Scientist: The target is 4-carboxymuconolactone decarboxylase: MHDGVKTTVRTGRTGQTTQADVEETRYQRGLRVLSQVDGTAGEQVVAKLAEFAPDFARLLVEFPFGDVYARPQLGLREREIATIAALTAMGTARPQLEVHIAAGLHVGLTREEIMEVIMQMGVYAGFPAALNGIAAAREVFGRHDAAQGEGGA

The starting minibinder is: DDYVEVESEDGEVAATLDGDTVTFAYMDKDGHIYFLRVRADVVKAVIKPDKDGIRVNLKIRNADADDDDDEDNYRYETVELKKADPVVDVDLQ

Here is the predicted structure of the unmutated complex.
Amino acid sequence: MHDGVKTTVRTGRTGQTTQADVEETRYQRGLRVLSQVDGTAGEQVVAKLAEFAPDFARLLVEFPFGDVYARPQLGLREREIATIAALTAMGTARPQLEVHIAAGLHVGLTREEIMEVIMQMGVYAGFPAALNGIAAAREVFGRHDAAQGEGGA
Amino acid sequence: DDYVEVESEDGEVAATLDGDTVTFAYMDKDGHIYFLRVRADVVKAVIKPDKDGIRVNLKIRNADADDDDDEDNYRYETVELKKADPVVDVDLQ
Repeated sequence: MHDGVKTTVRTGRTGQTTQADVEETRYQRGLRVLSQVDGTAGEQVVAKLAEFAPDFARLLVEFPFGDVYARPQLGLREREIATIAALTAMGTARPQLEVHIAAGLHVGLTREEIMEVIMQMGVYAGFPAALNGIAAAREVFGRHDAAQGEGGA
Repeated sequence: DDYVEVESEDGEVAATLDGDTVTFAYMDKDGHIYFLRVRADVVKAVIKPDKDGIRVNLKIRNADADDDDDEDNYRYETVELKKADPVVDVDLQ
């Protein structure tokens, strides 16, 4: 109508959202995939970024998750392996590496699998990058352990 | 009954279902983003701006419902989210 924009979305219960539905935008697809990969930790990152850079927060949802991670040729588990490897090797994105180690656990990677990915970067990015990645994993595993011991309720 | 319907004003909304959980995401016209995760059989949500955030009105099917057309089989809940605390996770079963 003339007085503001009303948006209505329908999403299926018994399966994934209808893929051919013209109503799923890049943003909606990105939010769906973000929830599947990262749960609450990723949602907090996006919400906090939106406080200062809302256009970029929208792009963060749309492009990494909506356009790239949503592609079916590689599963979410394998995408997190690749992402943890890349962030470990770069060595400059410790907060994002921690988010993606947590996301790895969320999509079903074991701690042992995550450690293997990081240690392998010692071969390709050198020991300092791998050691920094190990420190990030210890931090995330420690937070996970504290939540498990406390989250009994 | 295989879906949840979500309405909002002046913003963009998405919803994702996973088992007994639905996650709503809403971006207001100023670009602020909110996430609400609800454990319940939600059939409809209406998201409206509020003074310091948003208000989400939920229509929830009762666990013992046997007739979708009977209003006694539904209950209504309201969840508020604030800009200062924009990620909320609630169990309303």

Colleague: Every structure and effect here is a computer prediction, with nothing measured in a lab.

Scientist: The first design changes binder Asp2 to Asn and Phe35 to His. Asp2 pairs its backbone with target Arg13, and Phe35 rests against target Leu31, Leu34, Glu43 and Val46. What happens?

Colleague: Predicted binding is weaker, so the starting design remains our reference. No reliable binding arrangement emerges. Histidine may be too polar for that largely hydrophobic patch, though either substitution could be responsible.

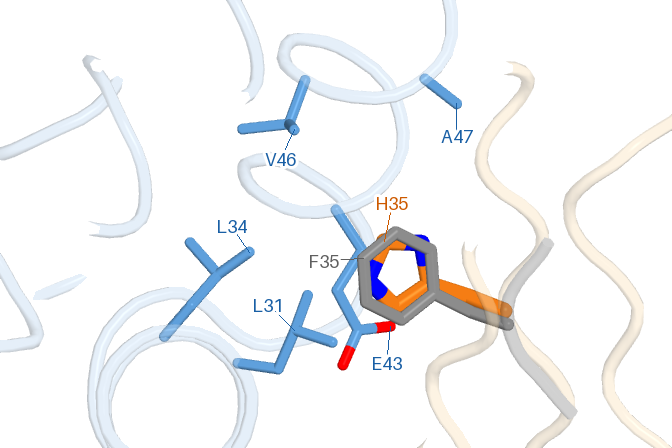
Phe35 to His, with the old side chain gray, the new one orange, and target Leu31, Leu34, Glu43 and Val46 blue. In every panel, a dashed line is a polar contact in that particular model; some don't hold up in repeat predictions, and the text doesn't count them.

Scientist: What about binder Glu9 to Tyr? This first-strand glutamate only grazes target Val5.

Colleague: It is predicted to be neutral and is not kept. Tyrosine reaches target Asp3 and Lys6, apparently adding little.

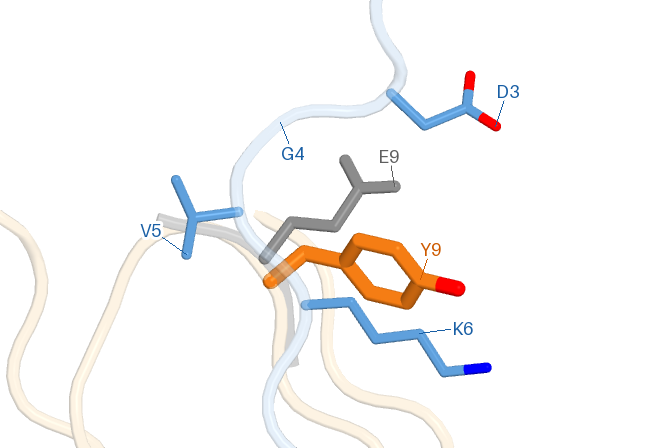
Glu9 to Tyr beside target Asp3, Val5 and Lys6.

Scientist: And binder Glu7 to Leu with Lys83 to Ala? Glu7 forms a salt bridge with target Lys6, while Lys83, in a loop, has no consistent partner.

Colleague: Predicted binding is unchanged, as is the reference. Leu7 makes no lasting contact and Ala83 brushes target Glu51, so the salt bridge seems dispensable.

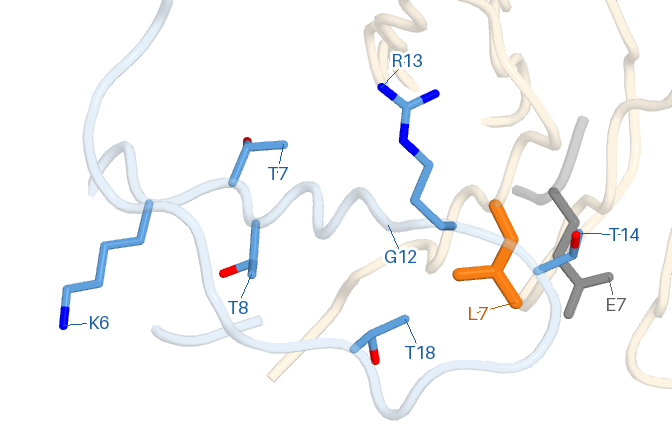
Glu7 to Leu near target Lys6, Thr7 and Thr8.

Scientist: Next come binder Glu12 to Asp and Ile33 to Met. Glu12 hydrogen-bonds to target Thr25, touches Tyr27 and pairs with Arg58. Ile33 contacts target Val46 and Ala50.

Colleague: The pair is predicted to be tolerated, without displacing the reference. Asp12 keeps target Tyr27 and Arg58 but loses Thr25, while Met33 adds target Tyr27 and Ala57. Retaining the negative charge may be enough at position 12.

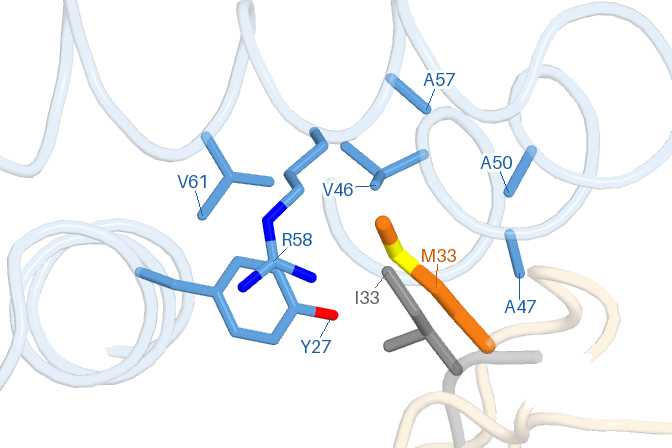
Ile33 to Met among target Tyr27, Val46, Ala50 and Ala57.

Scientist: How about binder Leu17 to His and Pro86 to Val? Leu17 lies along target Thr11, Gly12 and Arg13, and Pro86 meets target Ala47.

Colleague: Predicted binding is essentially unchanged, so neither stays. His17 adds hydrogen bonds to the target backbone at Gly12 and Arg13, while Val86 hardly reaches Ala47. A gain and a loss might cancel.

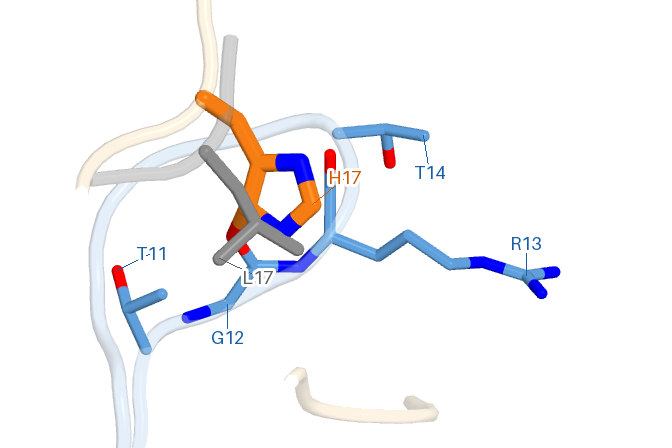
Leu17 to His alongside target Thr11, Gly12 and Arg13.

Scientist: Binder Met27, on the third strand, touches target Tyr27 and Arg58. What does Met27 to Glu do?

Colleague: It is predicted to strengthen binding, and this design becomes the reference. Glutamate still touches target Tyr27, now hydrogen-bonds to it, and forms a salt bridge with Arg58. A carboxylate probably complements the hydroxyl and positive charge better than methionine can.

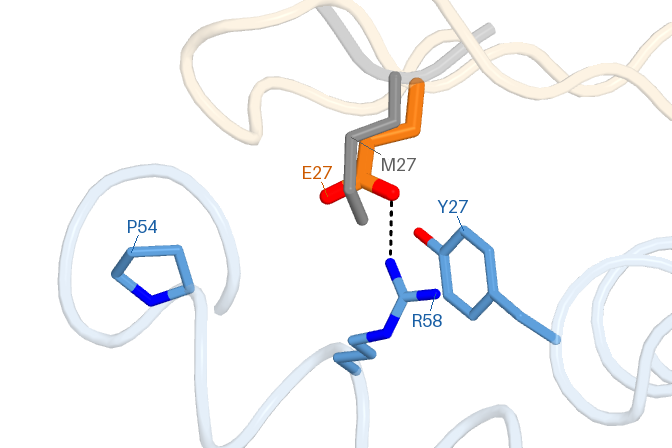
Met27 to Glu with target Tyr27, Pro54 and Arg58.

Scientist: Then binder Val4 to Leu with Val87 to Asp? Val4 pairs its backbone with target Thr11, and Val87 sits against target Thr40, Glu43 and Gln44.

Colleague: Predicted binding is much weaker, and both are dropped. The binder cannot be placed with confidence. Aspartate might repel target Glu43, or leucine might crowd the paired strands.

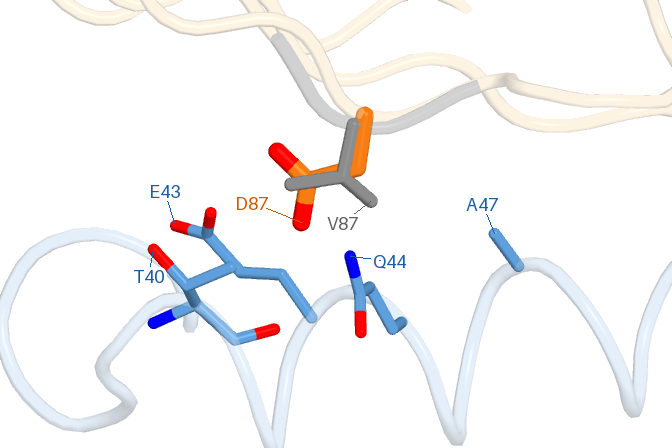
Val87 to Asp near target Thr40, Glu43 and Gln44.

Scientist: Suppose binder Glu9 to Tyr returns alongside Thr23 to Val. Glu9 now has no stable contact, and Thr23, on the third strand, touches target Ser35.

Colleague: Predicted binding is greatly improved, making this the reference. Tyr9 meets target His2 and Lys6, Val23 stays against Ser35, and binder Leu17 gains a backbone hydrogen bond to target Gln36. Valine may settle better against the helix. Tyrosine's earlier neutrality points that way, but valine is not tested alone.

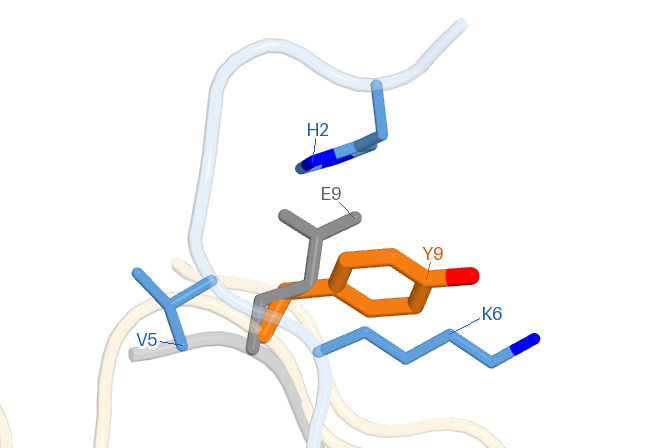
Glu9 to Tyr with target His2, Val5 and Lys6.

Scientist: What follows from binder Val23 to His, at that same contact with target Ser35?

Colleague: That is predicted to be highly damaging, so valine stays. Histidine hydrogen-bonds to Ser35, but binder Leu17 and Asp18 lose their hydrogen bonds to target Gln36 and His106. The larger ring probably disturbs a close fit.

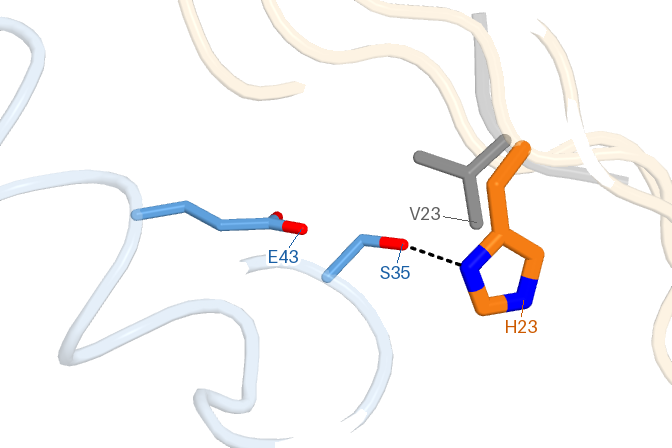
Val23 to His near target Ser35 and Glu43.

Scientist: And binder Phe35 to Leu, on the fourth strand, where the ring meets target Leu31, Leu34, Glu43 and Val46?

Colleague: Predicted binding is sharply reduced, and the reference keeps phenylalanine. No dependable complex emerges. Hydrophobicity alone seems insufficient here, and with the histidine design, this suggests a need for a large nonpolar ring.

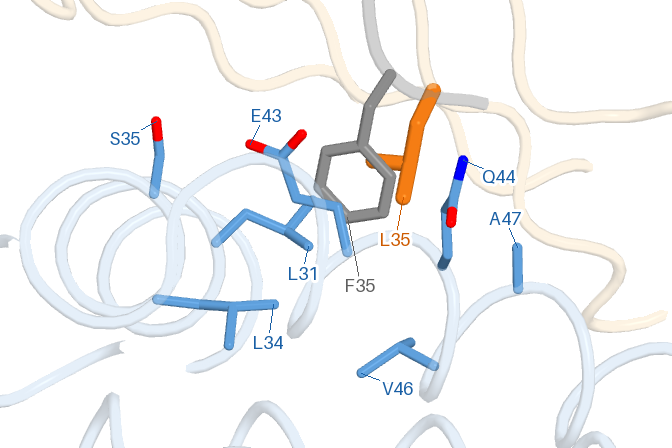
Phe35 to Leu among target Leu31, Leu34, Glu43 and Val46.

Scientist: Consider binder Ser8 to Ala and Ala15 to Ile. Ser8 pairs its backbone with target Thr7. Ala15 touches target Thr11 and makes a backbone hydrogen bond to it.

Colleague: Together they are predicted to be beneficial, and both enter the reference. Ala8 preserves the pairing, while Ile15 loses its hydrogen bond but spreads across target Val9, Arg10 and Thr11. Binder Glu5 also gains a salt bridge to target Arg10. Fuller packing may explain this, though neither substitution is isolated.

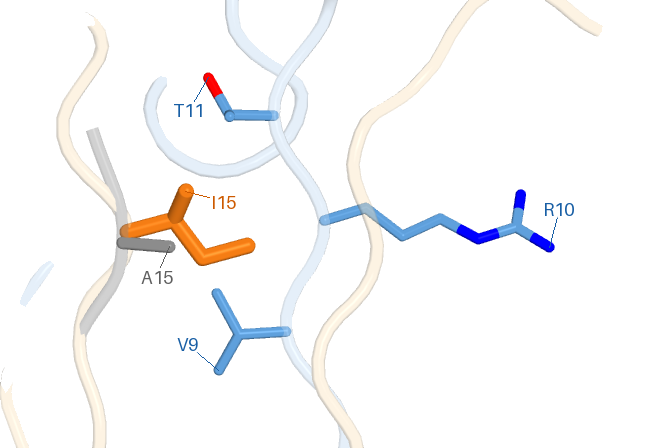
Ala15 to Ile beside target Val9, Arg10 and Thr11.

Scientist: What of binder Lys83 to Gln? The lysine just skims target Glu51.

Colleague: The substitution is predicted to be neutral and is left out. Glutamine finds no regular partner, suggesting this loop position contributes little.

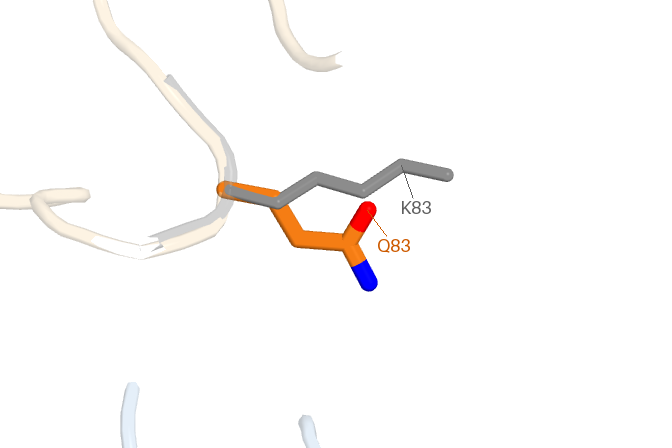
Lys83 to Gln, with no target residue close enough to draw.

Scientist: Now binder Asp18 to Asn with Val42 to Tyr? Asp18 hydrogen-bonds to target His106, and Val42 makes a backbone hydrogen bond to target Arg13.

Colleague: They are predicted to weaken binding severely, so the reference stands. Both bonds disappear, as does binder Asp2's pairing with target Arg13. Losing the charge could loosen the histidine contact, or bulky tyrosine could shift its loop.

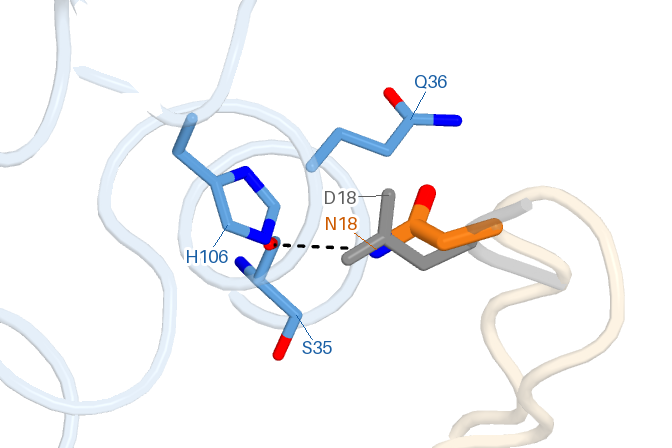
Asp18 to Asn near target Ser35, Gln36 and His106.

Scientist: How do binder Ala8 to Val and Leu17 to Phe fare? Ala8 pairs with target Thr7, and Leu17 contacts target Thr11 and Arg13.

Colleague: Predicted binding is unchanged, and neither is adopted. Val8 adds packing against target Thr7, and Phe17 gains target Gly12 and a backbone hydrogen bond to Gln36. Losses elsewhere, including binder Glu5's salt bridge, may offset these.

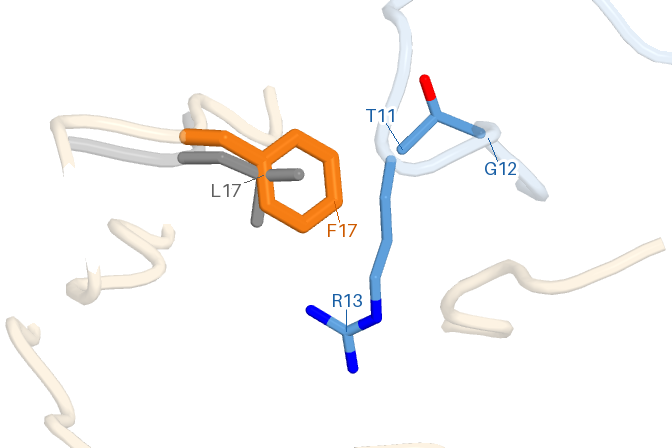
Leu17 to Phe alongside target Thr11, Gly12 and Arg13.

Scientist: And binder Asp30 to Ala with Ile33 to Thr? Asp30 grazes target Pro54, while Ile33 rests on target Ala50.

Colleague: This design is predicted to be deleterious and is set aside. Ala30 still grazes Pro54, but Thr33 makes only faint contacts, and binder Glu27 loses its hydrogen bond to target Tyr27. Since methionine appears tolerated at 33, threonine may be too small or polar, though Ala30 could contribute.

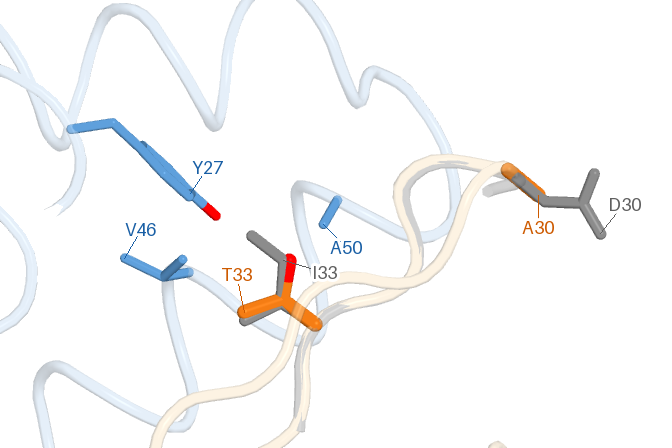
Ile33 to Thr and Asp30 to Ala, with target Tyr27, Val46 and Ala50.

Scientist: Which design is best overall?

Colleague: The one carrying Ser8 to Ala, Glu9 to Tyr, Ala15 to Ile, Thr23 to Val and Met27 to Glu, whose predicted binding is far stronger than at the start. Its sequence is: DDYVEVEAYDGEVAITLDGDTVVFAYEDKDGHIYFLRVRADVVKAVIKPDKDGIRVNLKIRNADADDDDDEDNYRYETVELKKADPVVDVDLQ

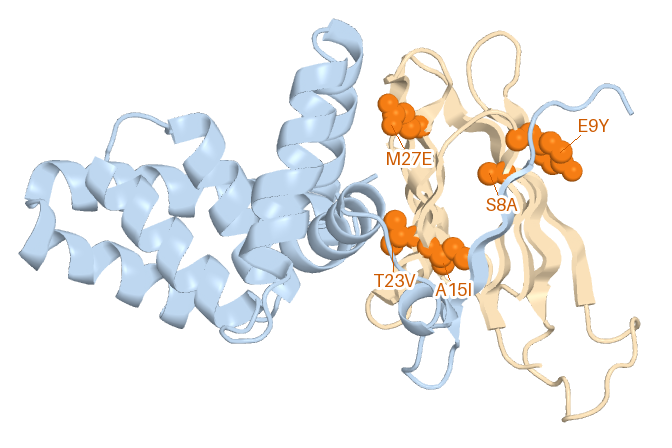
The final complex, with the target pale blue, the binder pale orange and the substituted side chains as orange spheres.

Scientist: So what does this target want from a binder?

Colleague: The predictions favor backbone pairing between binder positions 2, 4, 6, 8 and 10 and the target stretch from Val5 to Arg13, with neighboring binder strands covering the target's helices. On the binder, they favor a large nonpolar ring at 35, an acid at 27 facing target Tyr27 and Arg58, and compact valine at 23. Paired substitutions more tentatively support sizable hydrophobic residues at 15 and 33, and keeping Asp18, Val42 and Val87. Positions 7, 17 and 83 appear permissive.

They disfavor histidine at 23, leucine at 35, and possibly an acid at 87 near target Glu43. Extra contacts alone often leave predicted binding unchanged, so weigh each against those it displaces.